# Antibody Fv replacements against a bacterial predicted transcriptional regulator

The target is a bacterial protein annotated as a predicted transcriptional regulator, possibly one domain of it: MRSQRSHKDRPLYMISVAAQLAGMHPQTLRIYERKRLIKPKRSAGNTRLYSDADIERLRLIQRLTQEEGINLAGVVRILELEDRIECLQAELEQARLELSQAERRLAMEIQRMRQSMRADIVHIPRGGIVRRGD

The starting Fv, with each chain numbered sequentially: VH: EVQLQQSGPDLVKPGASVKISCKTSGYTFTKYTMHWVKQSHGKSLEWIGGIFPGSGSTSYNQKFKDKATMTVDKSSSTGYMELRSLTSEDSAVYYCTRNGLYYPSRRAFPYWGQGTLVTVSS VL: DIQMTQTTSSLSASLGDRVTITCSASQGIDNDLNWYQQKPDGTVKLLIYYANRLYSGVPSRFSGSGSGTDYSLTISNLEPEDIATYYCQQSYSVTDTFGGGTKLEIK

Modelled complex:
């Protein structure tokens, strides 16, 4: 089943449409822009154009302020912390990958050491193979 | 770790097309926009456009809309950019990039592929 | 399109120096300005976004400043690994544009 969702970051909506989609007054969007909670892109004519990502962020801000009673300064901090959490999770996953790779390299080196300590096979002409090293 | 692994260098003739791949890992492919950037030899960077893998929807720099076509394959987490009707002006290194999670880092490119050299020779 | 201008194309400095790289926009861009480092091997990293915010994992000797049309990147204590070309980029308009770059060399 194909998704019908638009380009999430594509600047699509003028302020009146964005306000309508977010369930807010256009003046509220301007206030949030001044507080750096959102930032629409600008067309060549300097018109604000909001994306679907902007709309999702506006709805999140509305939930935090209206349903959870968090003031706008608190909302700014929450969004910054969520961005930091995403970065830290990526750094943690990288560190886990590097550890796993180091563990595999160590295991391979130990296996090579074991093989070199046991690698001698000596043929005896009178009908036998004798293992050396054990 | 977030990685963007691009296809290797291409040497192509004028008038032909080339398709560059960008295989991604370490993040949810459909959560972010993939962008493409051109760097002509020793010169500035130019934004070509962005594609959102969830829908395949594109946004192009008007300069490149008749030159480049971006697509994605969600099943392999791979983006593609095809350049058509190649001329010597298209010889460059091409990068794929990924944006951040929330504004303002969503407006930046924190992750870059290694670049793909395209050389158009007569 | 918004033109981004880095008037200094090449800059030489000594280890330990404080270095400032500038970038101007052809119109106000309201701090939607990012800085990138491109190493000689072609590797590109985000340093600064939104004019003055340090990206995760970037050394604190890098800082950004400016407003309106005029922005700068400062390296407070130049180290050998800082040999690179530095690009500014605006994300204010629907078409992103980059500056021409400033190549930083160690004397």
């Amino acid at each position: 089943m194909r998704s019908q969702r638009s380009h999430k970051d594509r600047p699509l909506y003028m302020i009146s449409v964005a306000a309508q989609l977010a369930g807010m007054h256009p003046q509220t969007l301007r206030i949030y822009e001044r507080k750096r909670l959102i930032k629409p892109k600008r067309s060549a004519g300097n018109t604000r154009l909001y994306s679907d990502a902007d709309i999702e962020r506006l709805r999140l801000i509305q939930r935090l302020t209206q349903e959870e009673g968090i003031n706008l300064a608190g909302v700014v901090r929450i969004l910054e912390l969520e961005d930091r959490i995403e970065c830290l999770q990526a750094e943690l996953e990288q560190a886990r990958l590097e550890l796993s790779q180091a563990e595999r390299r160590l295991a391979m080196e130990i296996q090579r050491m074991r093989q070199s300590m046991r690698a001698d096979i000596v043929h005896i002409p009178r009908g036998g193979i004798v293992r050396r090293g054990d | 770790e977030v990685q963007l692994q691009q296809s290797g260098p291409d040497l192509v003739k004028p008038g032909a097309s080339v398709k560059i791949s960008c295989k991604t890992s370490g993040y949810t492919f459909t959560k972010y926009t993939m962008h493409w950037v051109k760097q002509s030899h020793g010169k500035s960077l130019e934004w070509i456009g962005g594609i959102f893998p969830g829908s395949g929807s594109t946004s192009y720099n008007q300069k490149f809309k008749d030159k480049a076509t971006m697509t994605v394959d969600k099943s392999s987490s791979t983006g593609y950019m095809e350049l058509r009707s190649l001329t010597s002006e298209d010889s460059a290194v091409y990068y794929c990039t990924r944006n951040g999670l929330y504004y303002p880092s969503r407006r930046a490119f924190p992750y870059w592929g290694q670049g793909t050299l395209v050389t158009v020779s007569s | 399109d918004i033109q981004m201008t880095q008037t200094t194309s090449s800059l030489s400095a000594s280890l330990g120096d404080r270095v400032t790289i500038t970038c101007s926009a052809s119109q106000g861009i309201d701090n939607d300005l990012n800085w990138y480092q491109q190493k000689p091997d072609g590797t590109v990293k985000l340093l600064i976004y939104y004019a003055n915010r340090l990206y995760s994992g970037v050394p604190s000797r890098f800082s950004g400043s400016g407003s309106g049309t005029d922005y700068s990147l400062t390296i407070s204590n130049l180290e050998p690994e800082d040999i690179a070309t530095y690009y500014c980029q605006q994300s204010y308009s629907v078409t992103d544009t980059f500056g021409g770059g400033t190549k930083l060399e160690i004397k």

All structures and binding outcomes here are computed predictions, not measurements.

## The strand edge and the heavy-chain rim

The first mutant is heavy T33S + light S93P. Heavy T33 rests against target H7 and hydrogen-bonds to target D9, while the backbone of light S93 bonds to target K41. In the prediction, the pair appears to compromise binding, so the starting design stays. No reliable pose emerges, but proline may distort the backbone that meets K41, and serine lacks a methyl group that may help against H7.

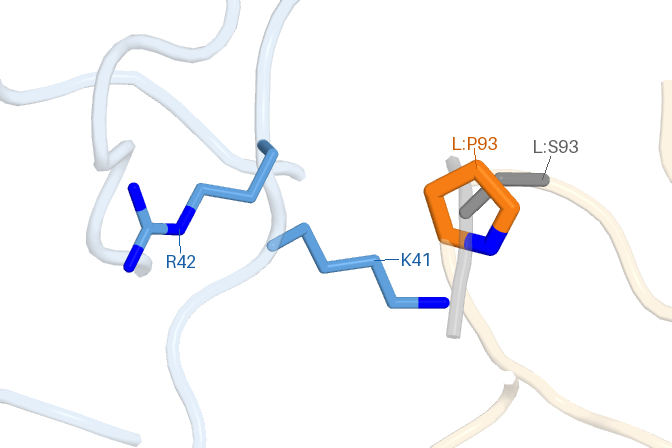
Light S93P beside target K41 and R42, with the old side chain gray, the new one orange and target residues blue. These views use one predicted model apiece and draw its polar contacts as dashes; the text follows the consensus of the predictions, so the two can differ.

Heavy G26L + K31R changes two CDR-H1 residues that have no steady target contact. The predicted affinity comes out ahead of the start, and both replacements are kept. Heavy L26 now lies against target L97, while heavy R31 finds no lasting partner. A new hydrophobic contact on the helix is a plausible reason, though the two effects cannot be separated.

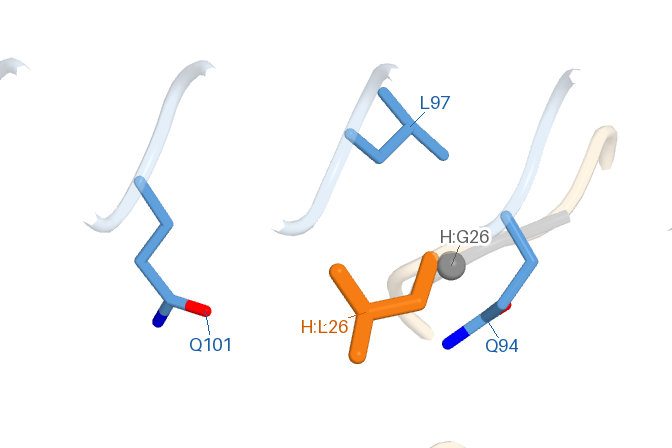
Heavy G26L near target Q94, L97 and Q101, with the old binder superposed on the new pose.

In heavy N99K + light Y92F, the original asparagine hydrogen-bonds to target D9, and the tyrosine leans on target K39 and R42, pairing backbones with R42. The change is predicted to hurt binding and is dropped. The model cannot place this mutant with confidence. Phenylalanine could in principle keep the backbone bond, which casts some suspicion on the long lysine.

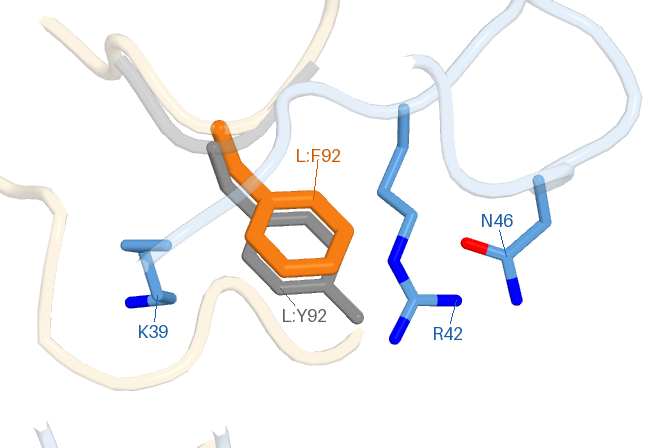
Light Y92F with target K39, R42 and N46.

Light S91Y + Y92R replaces that same tyrosine and a serine that only grazes target K41. Modelled engagement likely fades sharply relative to the best design so far. There is no dependable structure to inspect, but a ring at light 91 may crowd the loop, and the arginine would face positive target K39, K41 and R42.

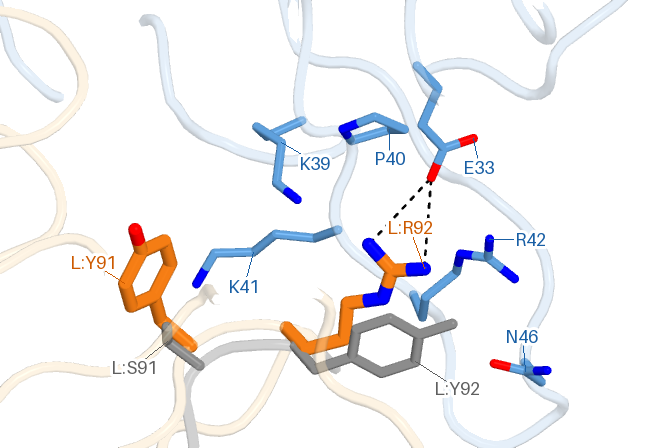
Light S91Y + Y92R with target K39, K41, R42 and N46.

## The light chain along the basic patch

Light D30R reverses the charge of a residue that forms salt bridges with target R36 and K39. By the calculation, it appears to compromise binding severely, and the aspartate stays. The pose is unresolved, but the likely cause is that attraction to both basic side chains turns into repulsion.

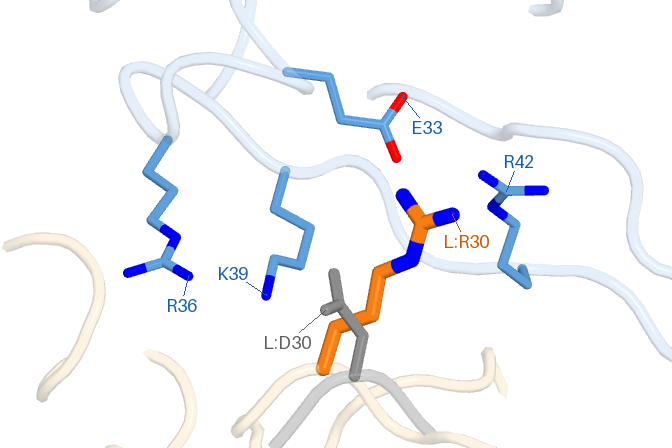
Light D30R among target E33, R36, K39 and R42.

Light Y50K replaces a CDR-L2 tyrosine that just brushes target R36. Set against the best design so far, its computed affinity comes out ahead, and it is carried forward. The lysine itself hardly reaches target K39, so its own contacts do not explain the gain. Heavy Y103, however, gains hydrogen bonds to target D54 and the K39 backbone, and heavy Y102 meets target C87, although some packing on target K39 and D9 is lost. Removing the ring may let CDR-H3 settle differently.

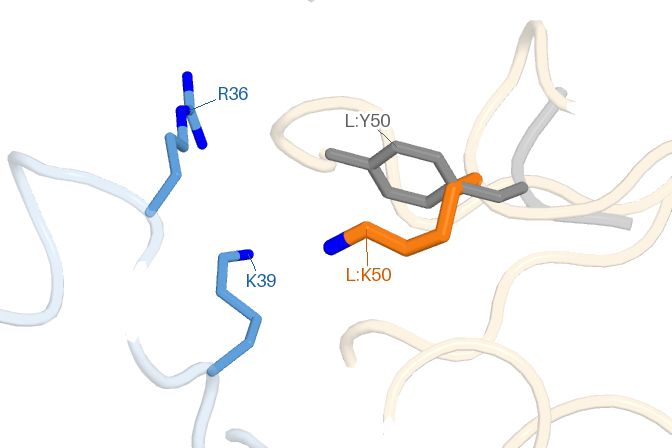
Light Y50K near target R36 and K39.

Next comes heavy T33N + light V94W. The threonine contacts target H7 and D9, and the valine sits against target P11 and S43 while pairing backbones with R42. Predicted engagement likely falls a long way, and neither replacement is kept. No trustworthy pose results. Tryptophan may be too large for the valine's niche, and asparagine may fit poorly beside H7.

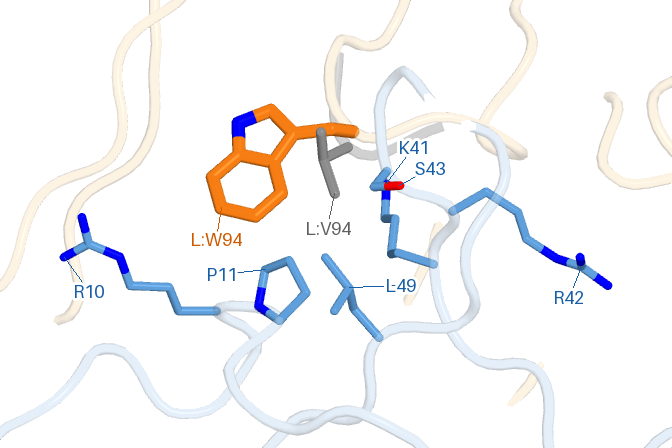
Light V94W with target P11, R42, S43 and L49.

Light D30E + D32T alters two aspartates that both form salt bridges with target K39, the first also reaching R36. In the model, the pair appears to weaken binding greatly, and the complex is left ill defined. Threonine removes one charge and glutamate moves the other outward, so the grip on K39 may depend on the number of carboxylates, their reach, or both.

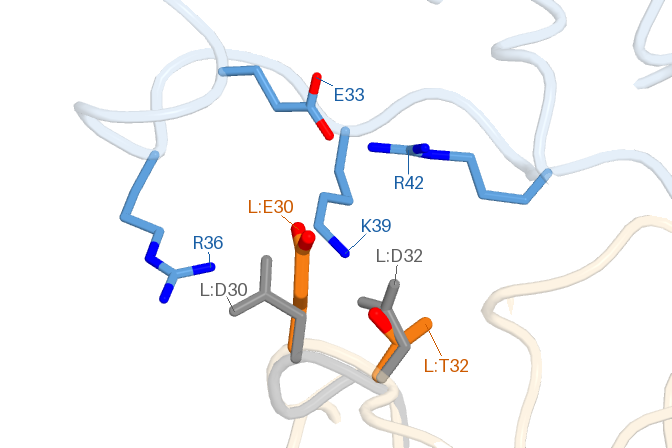
Light D30E + D32T superposed on the earlier design's pose, near target E33, R36, K39 and R42.

## The heavy chain at the N-terminal loop and nearby helices

Heavy N99A removes the amide that hydrogen-bonds to target D9. Its predicted affinity comes out behind the best design so far. Alanine makes no steady contact, and heavy L26, Y102 and Y103 lose contacts too, although heavy R106 gains packing on D9. Together with the earlier mutant carrying lysine here, this suggests that a short polar partner suits D9.

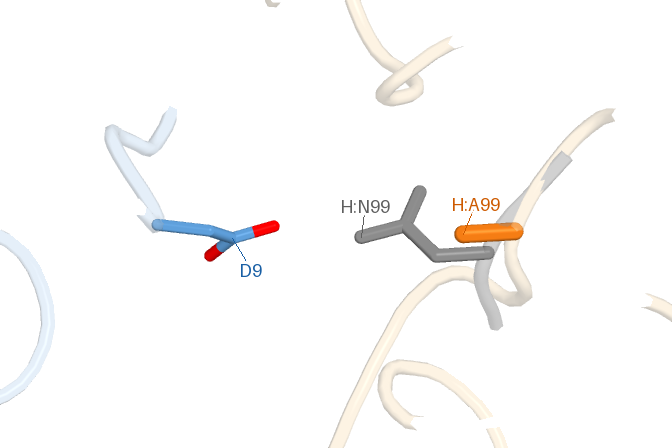
Heavy N99A beside target D9.

Heavy R106K replaces an arginine that lies along target K8 and forms a salt bridge with D9. The change is expected to hurt binding, so arginine is retained. Lysine keeps the salt bridge but loses the K8 packing, and heavy T33 no longer bonds to D9. The broad guanidinium group probably supplies a fit that charge alone cannot.

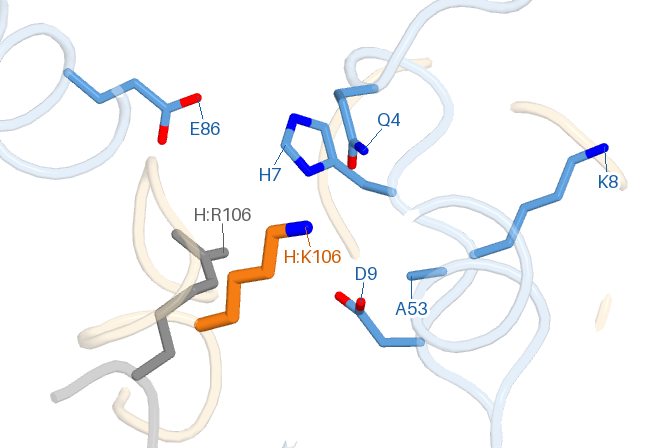
Heavy R106K with target H7, K8 and D9.

Heavy Y102L + Y103W exchanges two CDR-H3 tyrosines. The first rests on target D83 and C87. The second nestles among target I38, D54 and R57, hydrogen-bonding to D54 and the K39 backbone. Computed engagement likely weakens, and both tyrosines stay. Leucine touches target D83 and E86 and tryptophan touches target K39 and R57, but the hydrogen bonds are gone. Their loss may outweigh a new salt bridge from heavy R107 to target D54.

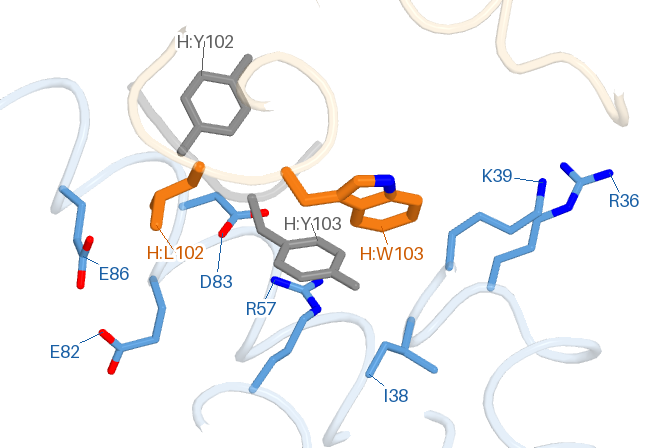
Heavy Y102L + Y103W with target I38, K39, R57, D83 and E86.

Heavy S59K lengthens a CDR-H2 residue in only glancing contact with target H7 and R10. As modelled, it appears to impair binding and is set aside. Lysine now lies against R10, and contacts with the target helix spanning E86 to E98 are reshuffled. Bringing two positive side chains together may cost more than the packing returns.

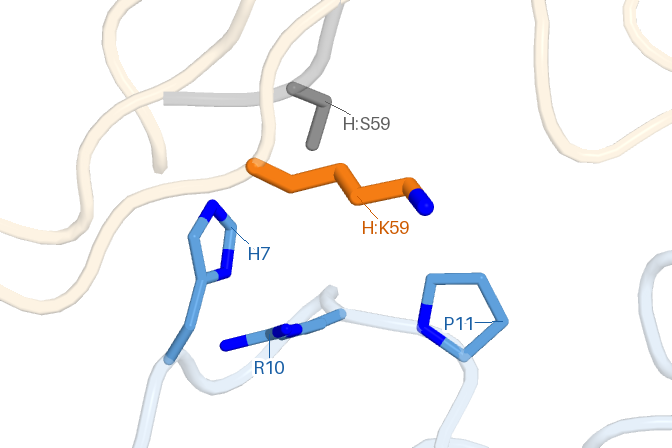
Heavy S59K near target H7, R10 and P11.

Heavy T33Y changes only the threonine that touches target H7 and bonds to D9. Its predicted affinity comes out far behind the best design so far, with no convincing pose. The ring probably does not fit. The serine and asparagine mutants are consistent with a preference for threonine's small branched shape, though each carried a second replacement.

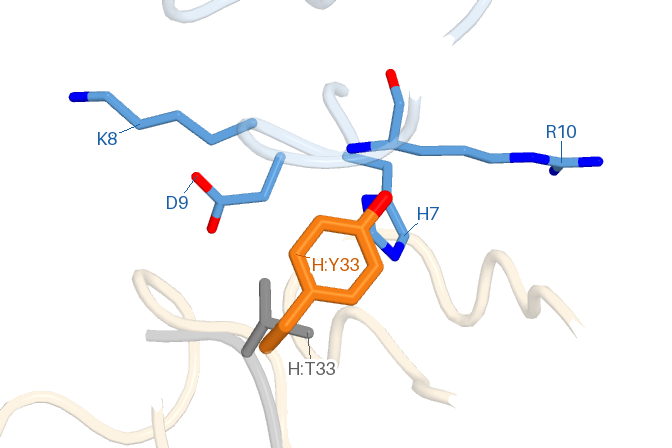
Heavy T33Y superposed on the earlier design's pose, beside target H7, K8, D9 and R10.

## The CDR3 loops around target R36 to R42

In heavy G54K + R107H, the glycine has no stable target contact. The arginine bonds to the target K39 backbone and presses against the like-charged K41. The change is predicted to help binding, and both replacements are kept. Histidine still touches K41, while heavy K54 finds no steady partner. Heavy R106 gains a salt bridge to target D54 and the light S91 backbone bonds to K41, although heavy L101 leaves target C87 and A90. A mostly neutral histidine plausibly relieves repulsion, but it is never tested alone.

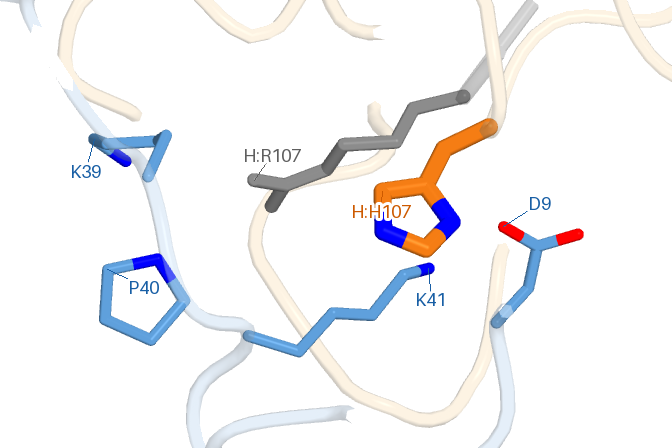
Heavy R107H with target D9, K39, P40 and K41.

Light S91K + Y92E replaces the serine now bonded to target K41, and the tyrosine that lies on target R42, pairs with its backbone and bonds to N46. Predicted engagement likely drops steeply, so both original residues remain. The model settles on no clear arrangement. Lysine may be repelled by K41, and glutamate, though suited to the local charge, gives up the aromatic packing.

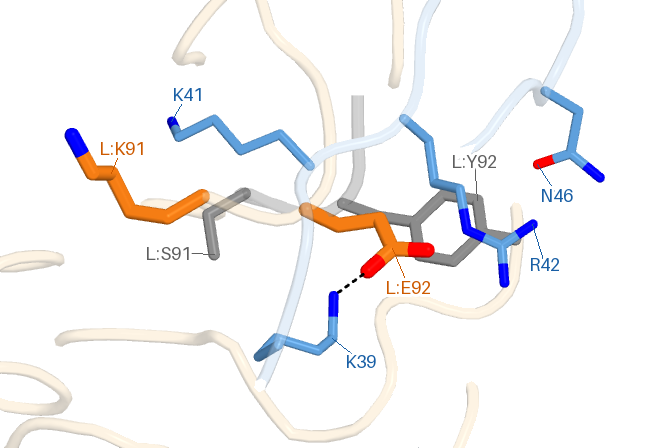
Light S91K + Y92E with target K39, K41, R42 and N46.

Heavy P104Y replaces a CDR-H3 proline that only skims target D83. In the prediction, it appears to boost binding over the best design so far, and it is kept. Tyrosine hydrogen-bonds to the target R36 backbone, and heavy L101 returns to target C87 and A90. These gains seem to outweigh the loss of contacts from heavy R31 to target E93 and heavy F52 to target H7, and the approach of light K50 to R36. Releasing proline's backbone constraint may also help.

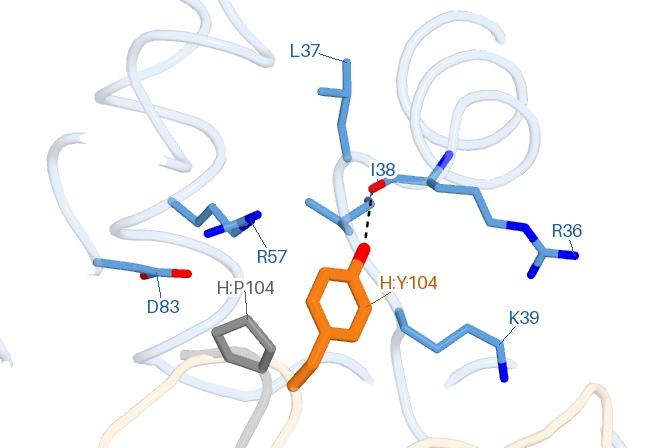
Heavy P104Y with target R36, L37, I38, K39, R57 and D83.

## The whole interface

The best design overall carries heavy G26L + K31R + G54K + P104Y + R107H and light Y50K, and is predicted to bind far better than the start: VH: EVQLQQSGPDLVKPGASVKISCKTSLYTFTRYTMHWVKQSHGKSLEWIGGIFPKSGSTSYNQKFKDKATMTVDKSSSTGYMELRSLTSEDSAVYYCTRNGLYYYSRHAFPYWGQGTLVTVSS VL: DIQMTQTTSSLSASLGDRVTITCSASQGIDNDLNWYQQKPDGTVKLLIYKANRLYSGVPSRFSGSGSGTDYSLTISNLEPEDIATYYCQQSYSVTDTFGGGTKLEIK

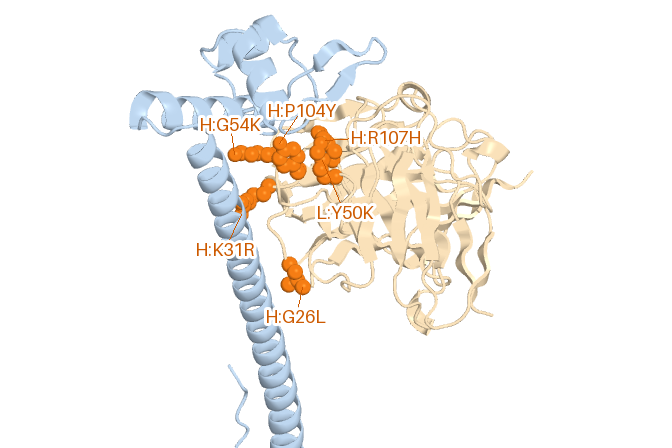
The final complex, with the target pale blue, the binder pale orange and side chains that differ from the start as orange spheres.

Against the target's basic stretch from R36 to R42, the predictions favor aspartates at light 30 and 32, with light D96, never varied, pairing with target K41. They also favor leaving light S91, Y92, S93 and V94 intact, so that their backbone can bond to target K41 and R42, though these residues were changed only in double mutants.

At the target's N-terminal loop, the predictions favor short hydrogen-bonding residues for D9, namely threonine at heavy 33 and asparagine at heavy 99. In CDR-H3 they prefer arginine to lysine at heavy 106, and tyrosines at heavy 102 to 104, which between them supply packing and hydrogen bonds. Leucine at heavy 26 against target L97 and histidine at heavy 107 against target K41 both look useful, although each arrived with another replacement.

The changes to avoid are bulk at heavy 33, probably bulk or proline in the light 91 to 94 segment, and positive charge at light 30 or heavy 59, where it would meet a basic target residue directly. Charge alone is an incomplete guide, since lysine is favored at light 50, on the fringe of the basic patch.